The target is peptide-methionine (R)-S-oxide reductase.

Target sequence: MSSPPTSSSPPTSSSLTSSAAADAVQTRSDAEWREILTPDQYRVLREHGTERAGTSCLNAEKRPGVFHCAGCDAPLFVTGTKFESGTGWPSFFDPLDDAVETTVDRSHWMTRTEVHCAHCKGHLGHVFDDGPPPTGLRYCMNGLSLRFEPEA

Starting nanobody, numbered sequentially along the chain: EVQLVESGGGLVQPGGSLRLSCAASGFTSFDDFNYWVRQAPGKGLEWVATISDNGGRMYYVDSVKGRFTISRDNAKKSLYLQMNSLRAEDTAVYYCARFAVQPGSDNGSPTGSLYRGQGTLVTVSS

Folding the sequences together gives this model.
Amino acid sequence: MSSPPTSSSPPTSSSLTSSAAADAVQTRSDAEWREILTPDQYRVLREHGTERAGTSCLNAEKRPGVFHCAGCDAPLFVTGTKFESGTGWPSFFDPLDDAVETTVDRSHWMTRTEVHCAHCKGHLGHVFDDGPPPTGLRYCMNGLSLRFEPEA
Amino acid sequence: EVQLVESGGGLVQPGGSLRLSCAASGFTSFDDFNYWVRQAPGKGLEWVATISDNGGRMYYVDSVKGRFTISRDNAKKSLYLQMNSLRAEDTAVYYCARFAVQPGSDNGSPTGSLYRGQGTLVTVSS
Repeated sequence: MSSPPTSSSPPTSSSLTSSAAADAVQTRSDAEWREILTPDQYRVLREHGTERAGTSCLNAEKRPGVFHCAGCDAPLFVTGTKFESGTGWPSFFDPLDDAVETTVDRSHWMTRTEVHCAHCKGHLGHVFDDGPPPTGLRYCMNGLSLRFEPEA
Repeated sequence: EVQLVESGGGLVQPGGSLRLSCAASGFTSFDDFNYWVRQAPGKGLEWVATISDNGGRMYYVDSVKGRFTISRDNAKKSLYLQMNSLRAEDTAVYYCARFAVQPGSDNGSPTGSLYRGQGTLVTVSS
């Protein structure tokens, strides 16, 4: 199995759990985001892009750990809610409490529910109601919007 | 040929215990065989328990919490349900299952489904 292509990771940062850090992240300019994010990450997180199916190494990621927002490093999902959907995008049936927010998306001649990071408002993907129990939900996330941190 | 074979059902008195097993064969991976569901006489299918592929997280319907324990053995490609303190309302056919979504389905299409075996009958009666 070939390694995924080398790309620059977003800057490593300390915990972003304080309210003051959250406020600072929400006021970042587009120029500041471009300095922090790779161009592909920026296109997804800040420009509502969608990566091609099957391209993220996180599709096969099954180690216990936490999936963080690639932009602001807020924790979003844990491996325990990840499932194989067969879609080619990382899929989860439940986010961490208060980690994400949703908006109705009426683009591309359809209605979908857009999902974004509650902390930095970066676009993550969409949620569907065709997922497995217990929630019945499928959070279909761009791997470019996520950074995986395995448990020690 | 893909097969799911449930076993371990039977007749038991209220307060008793049973351990259900599910053996999966014909798959290249045991991932996604993570669910127990049940169907009581005259009722629809009810989700009972979910376990993650690595066994690190378990979820239960409220009516069985504290009484049932889901587990898996990835080396044996087997899924288990330990049922303790059984009650009459637990009477049902129990199925192990996997979940699959049709590839490319990112627009909310209801294509996800549980695929189950033939089931094993559990009867709780005095």

Every complex described here is modelled, and every binding outcome is predicted from those models rather than measured.

## Mutant 1: Val101

In terms of predicted binding, leucine in place of Val101, in the binder's CDR3, is an improvement over the starting design. Valine rests against target Ser85. Leucine keeps that contact and extends to target Asp130 and Arg138, so its longer reach probably explains the gain. This mutant becomes the incumbent, the best design so far and the basis for further changes.

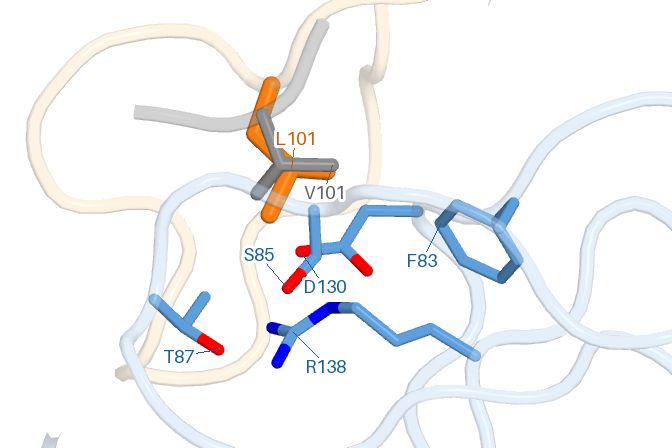
Leucine (orange) replaces Val101 (gray), with target residues including Ser85, Asp130 and Arg138 in blue. Throughout, dashed lines are the polar contacts of just the one model drawn; the text goes by what most predictions agree on, which may be fewer bonds.

## Mutant 2: Pro110

The modelled effect of glycine in place of Pro110 in CDR3 is an improvement on the incumbent. Proline only grazes target Asp129 and Asp130, whereas glycine forms a backbone hydrogen bond to Asp130. Elsewhere, binder Pro103 meets target Thr87, while binder Asn107 gains contact with target Trp89 and a backbone hydrogen bond to target Arg112. Removing the rigid proline ring may let the loop settle. Glycine is kept.

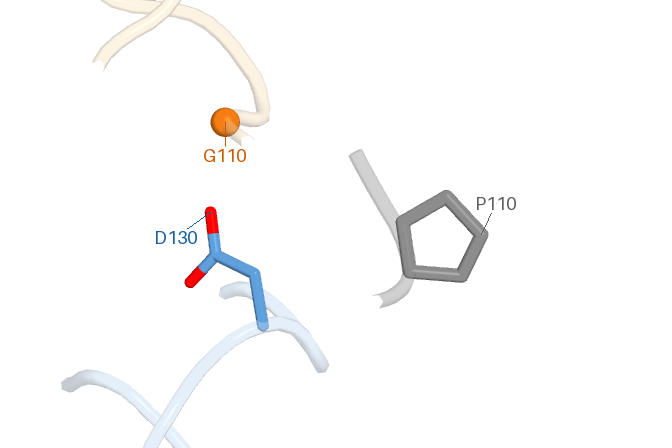
Glycine replaces Pro110 near target Asp130, with the old binder laid onto the new pose.

## Mutant 3: Phe99 and Ser109

With isoleucine in place of Phe99 and tyrosine in place of Ser109, both in CDR3, the binder is predicted to underperform the incumbent badly. Phe99 lies against target Phe83, Gly131 and Pro132, while Ser109 skims target Phe128, Asp130 and Arg138. The mutant cannot be placed reliably on the target. Losing one ring or crowding in another could be responsible, and neither change is kept.

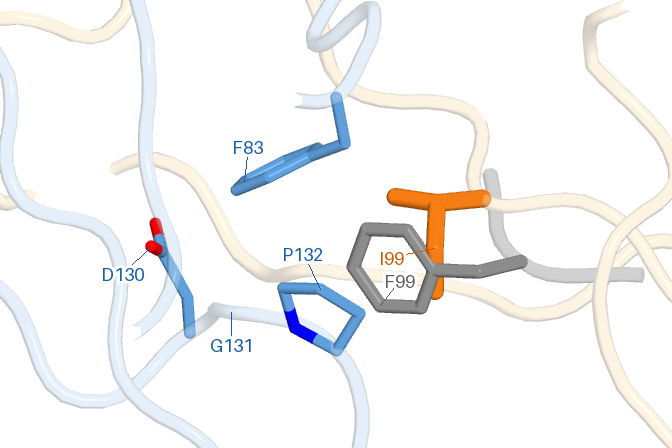
Isoleucine replaces Phe99 near target Phe83, Gly131 and Pro132.

## Mutant 4: Leu101

Given valine in place of Leu101, binding is expected to diminish. The shorter side chain retains target Ser85 but gives up Asp130 and Arg138, and binder Pro103 leaves target Thr87. Reach still seems to matter with Gly110 present, so leucine stays.

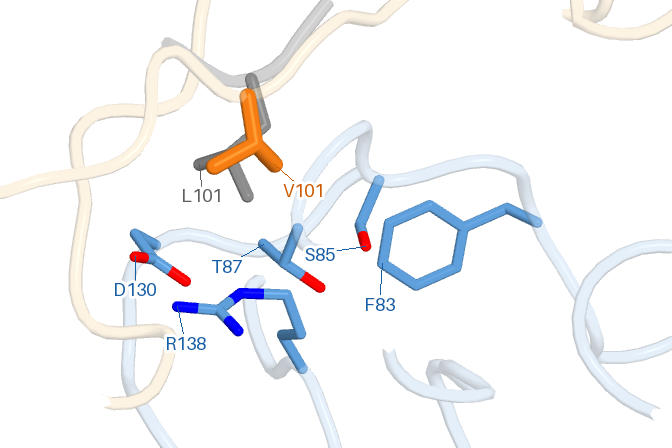
Valine replaces Leu101 near target Ser85, Asp130 and Arg138.

## Mutant 5: Gly110

In the predictions, tyrosine in place of Gly110 appears neutral. The ring finds target Thr87, but the backbone bond to target Asp130 disappears, along with the contacts binder Pro103 and Asn107 gained earlier. Gain and losses may offset each other. Glycine remains.

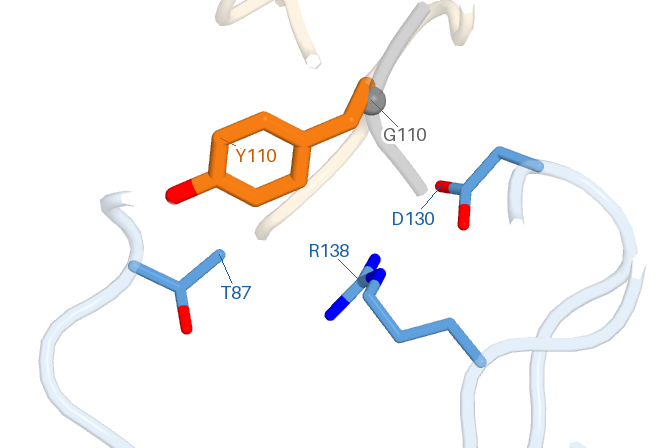
Tyrosine replaces Gly110 near target Thr87 and Asp130.

## Mutant 6: Phe99

For computed binding, asparagine in place of Phe99 is a large step backward. No dependable complex emerges. A small polar amide is probably a poor substitute for a ring covering the largely nonpolar patch of target Phe83, Gly131 and Pro132. Phenylalanine stays.

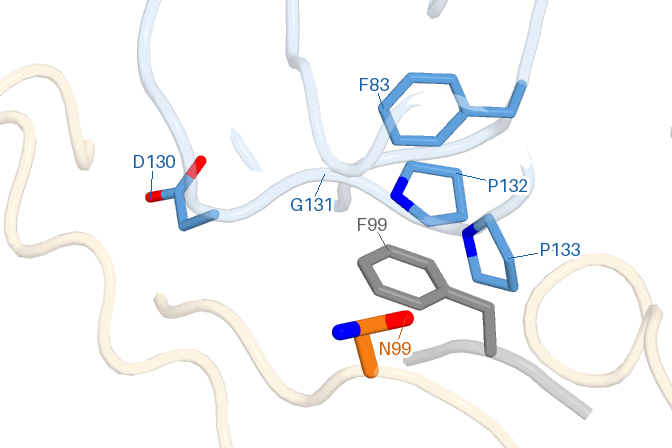
Asparagine replaces Phe99 near target Phe83, Gly131 and Pro132.

## Mutant 7: Asn54

Judged against the incumbent, the predicted effect of tyrosine in place of Asn54 in CDR2 is neutral. Asparagine only brushes target Pro64. Tyrosine lies against target Lys62, Lys82 and Phe83 and hydrogen-bonds to Glu84. The contacts do not explain why this brings no gain, and the change is set aside.

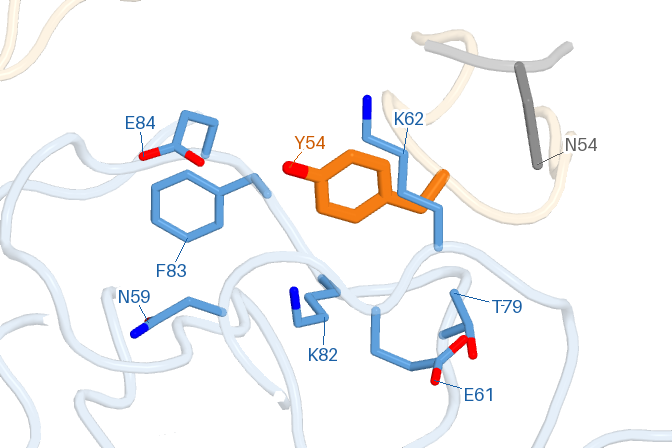
Tyrosine replaces Asn54 near target Lys62, Lys82, Phe83 and Glu84, with the old binder laid onto the new pose.

## Mutant 8: Phe99

With leucine in place of Phe99, predicted binding falls far short of the incumbent's. The fit against target Phe83, Gly131 and Pro132 gives way to an uncertain placement. Since leucine is also hydrophobic, the patch seems to need the size or flat face of the ring as well. The incumbent stands.

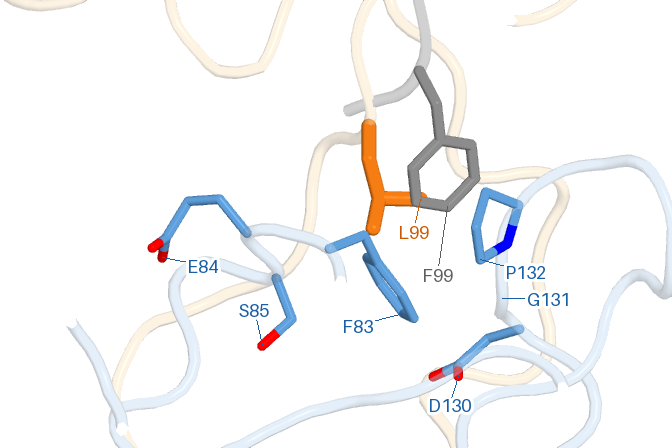
Leucine replaces Phe99 near target Phe83, Gly131 and Pro132.

## Mutant 9: Asn54 and Leu101

Given tyrosine in place of Asn54 and glutamate in place of Leu101, binding is expected to be greatly diminished. No trustworthy arrangement is found. Tyr54 alone is neutral, so suspicion falls on glutamate, which could bring negative charge close to target Asp130 despite the neighbouring Arg138. Both changes are dropped.

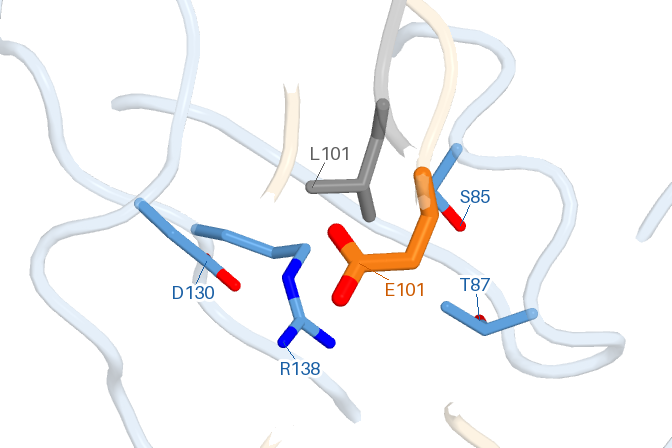
Glutamate replaces Leu101 near target Ser85, Asp130 and Arg138.

## Mutant 10: Tyr59

As modelled, alanine in place of Tyr59 in CDR2 appears to compromise binding. Tyrosine leans on target Phe93, whereas alanine has only a glancing contact with target Pro134. Lost aromatic packing is the likely cost, and tyrosine is retained.

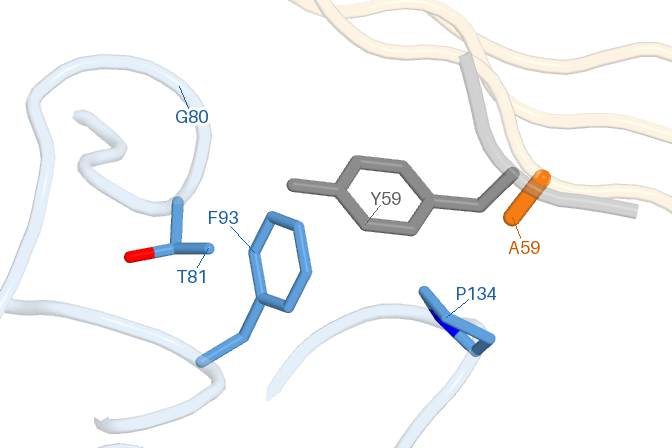
Alanine replaces Tyr59 near target Phe93 and Pro134.

## Mutant 11: Thr50

In terms of predicted binding, tyrosine in place of Thr50 in CDR2 improves on the incumbent. Threonine scarcely reaches target Pro133 and Pro134. Tyrosine meets target Phe93 and hydrogen-bonds to the backbone of target Gly80, apparently putting both ring and hydroxyl to use. Binder Tyr35 also gains a hydrogen bond to the target Pro133 backbone, although binder Asn107 loses its bond to target Arg112. Tyr50 is carried forward.

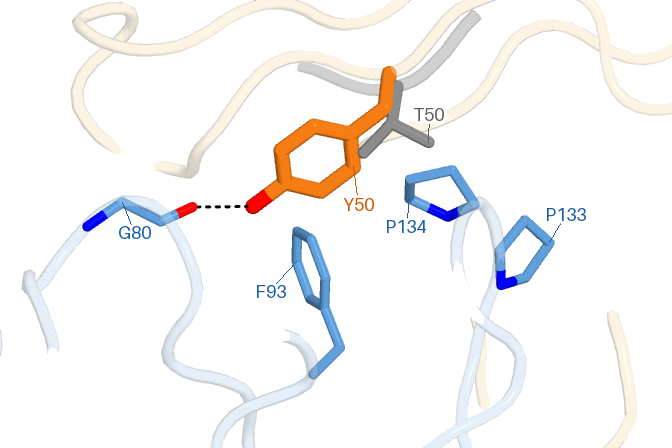
Tyrosine replaces Thr50 near target Gly80 and Phe93.

## Mutant 12: Tyr35

The computed effect of leucine in place of Tyr35 in CDR1 is neutral. Leucine still touches target Pro133 but cannot hydrogen-bond through its side chain. Binder Tyr50 trades its bond to target Gly80 for contact with Pro134. Nonpolar packing may be enough here, but the incumbent keeps Tyr35.

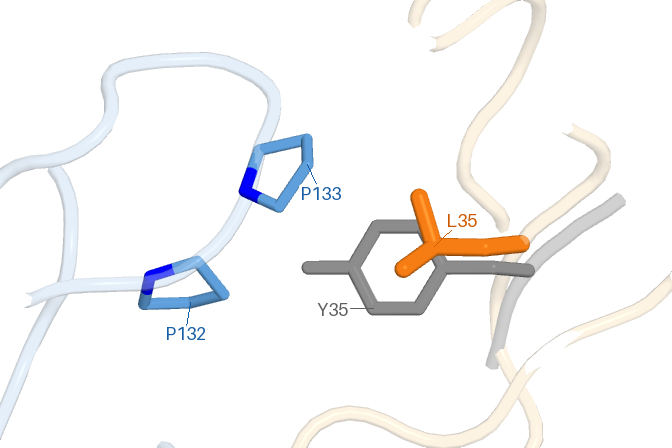
Leucine replaces Tyr35 near target Pro132 and Pro133.

## Mutant 13: Tyr35 and Asp106

With tryptophan in place of Tyr35 and asparagine in place of CDR3's Asp106, the binder is predicted to underperform the incumbent. Tryptophan preserves the packing and hydrogen bond at target Pro133 and adds Pro132, while either residue at 106 only grazes target Met110. These contacts leave the decline unexplained, and neither change can be blamed alone. Both are discarded.

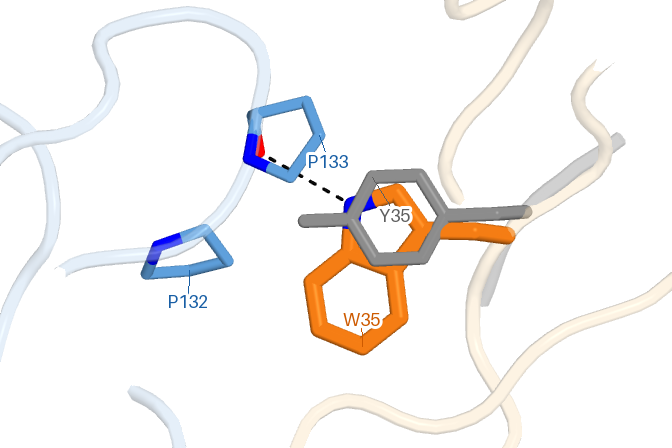
Tryptophan replaces Tyr35 near target Pro132 and Pro133.

## Mutant 14: Gly110

Given arginine in place of Gly110, expected binding is essentially unaltered. Arginine keeps the backbone bond to target Asp130 and adds contact with Thr87, but its positive charge sits near target Arg138. Repulsion may cancel the benefit. Glycine stays.

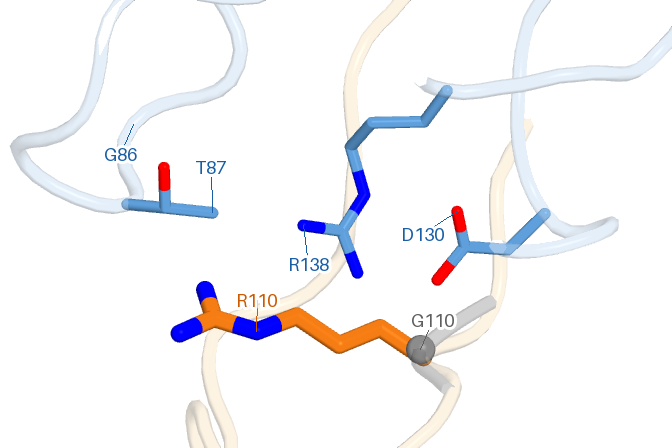
Arginine replaces Gly110 near target Thr87, Asp130 and Arg138.

## Mutant 15: Phe99 and Gly110

In the predictions, tyrosine in place of Phe99 together with threonine in place of Gly110 appears to compromise binding severely. Tyrosine keeps the ring's contacts and hydrogen-bonds to the target Asp130 backbone, while threonine, like glycine, bonds to Asp130. The contacts do not account for the loss. Burying a hydroxyl or restricting the loop could be costly, but the pair cannot distinguish these causes. Neither change is kept.

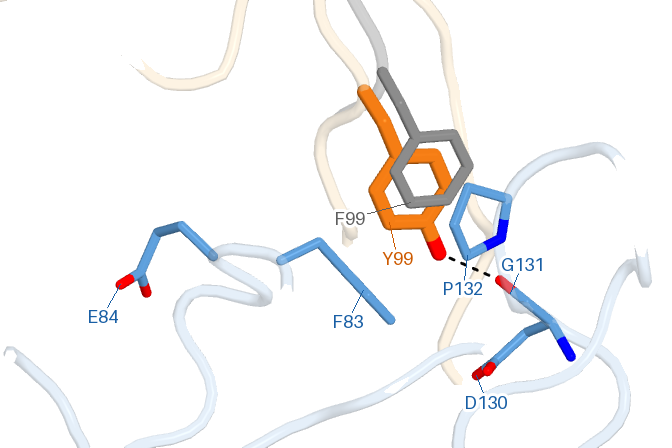
Tyrosine replaces Phe99 near target Phe83, Asp130, Gly131 and Pro132.

## Mutant 16: Asn54 and Leu101

For modelled binding, serine in place of Asn54 with histidine in place of Leu101 is an improvement over the incumbent. Serine, like asparagine, only brushes target Pro64. Histidine preserves leucine's contacts and adds hydrogen bonds to target Asp130, Arg138 and the Ser85 backbone. Binder Tyr59 also meets target Thr81, and binder Pro103 meets target Gly86. A ring that can both donate and accept hydrogen bonds plausibly suits this polar site, though neither change is tested alone. Both are adopted.

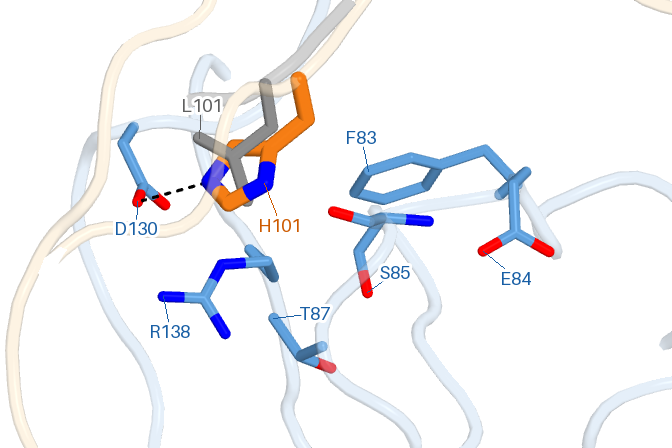
Histidine replaces Leu101 near target Ser85, Asp130 and Arg138.

## Mutant 17: His101

Against the incumbent, the predicted effect of valine in place of His101 is a large reduction in binding. Of histidine's contacts, only the packing against target Ser85 survives, and binder Pro103 loses target Gly86 and Thr87. With Ser54 unchanged, this isolates histidine's advantage over valine, probably one of both reach and hydrogen bonding. Histidine stays.

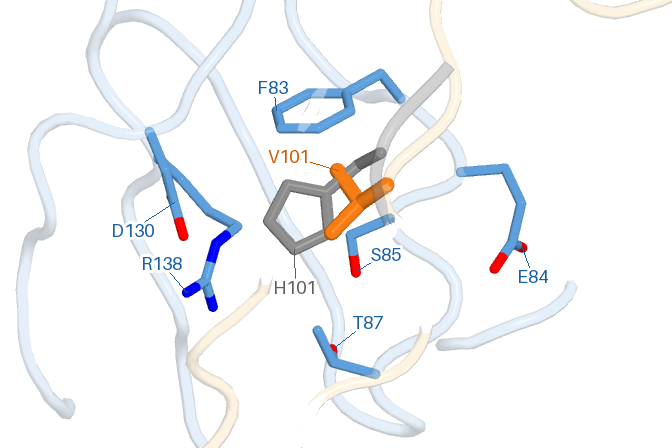
Valine replaces His101 near target Ser85, Asp130 and Arg138.

## What the predictions favor

Mutant 16 is the best overall and is predicted to bind far better than the start, from which it differs by Tyr50, Ser54, His101 and Gly110.

Final sequence: EVQLVESGGGLVQPGGSLRLSCAASGFTSFDDFNYWVRQAPGKGLEWVAYISDSGGRMYYVDSVKGRFTISRDNAKKSLYLQMNSLRAEDTAVYYCARFAHQPGSDNGSGTGSLYRGQGTLVTVSS

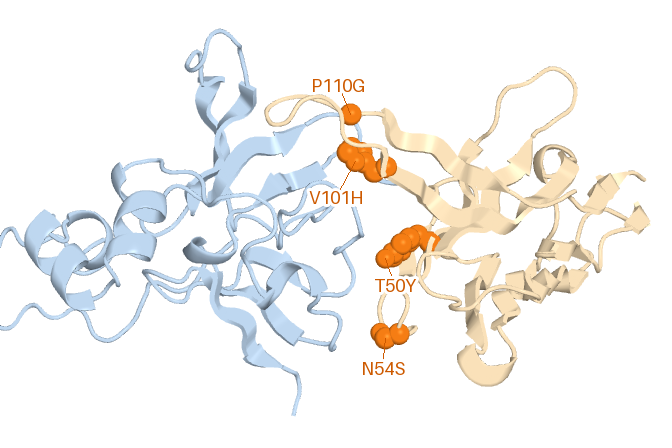
The final complex shows the target in pale blue and the binder in pale orange, with side chains that differ from the start as orange spheres.

The predictions favor phenylalanine at binder position 99, against target Phe83, Gly131 and Pro132. At 101 they favor a side chain that spans target Ser85, Asp130 and Arg138, as leucine does and as histidine does with added hydrogen bonds. Tyrosines at 50 and 59 suit the surface around target Phe93. Other positions are more forgiving: 35 accepts tyrosine or leucine against target Pro133, extra contact at 54 brings no clear benefit, and tyrosine or arginine roughly matches glycine at 110. The predictions argue against aliphatic or small polar replacements at 99, valine and probably negative charge at 101, alanine at 59, and proline at 110.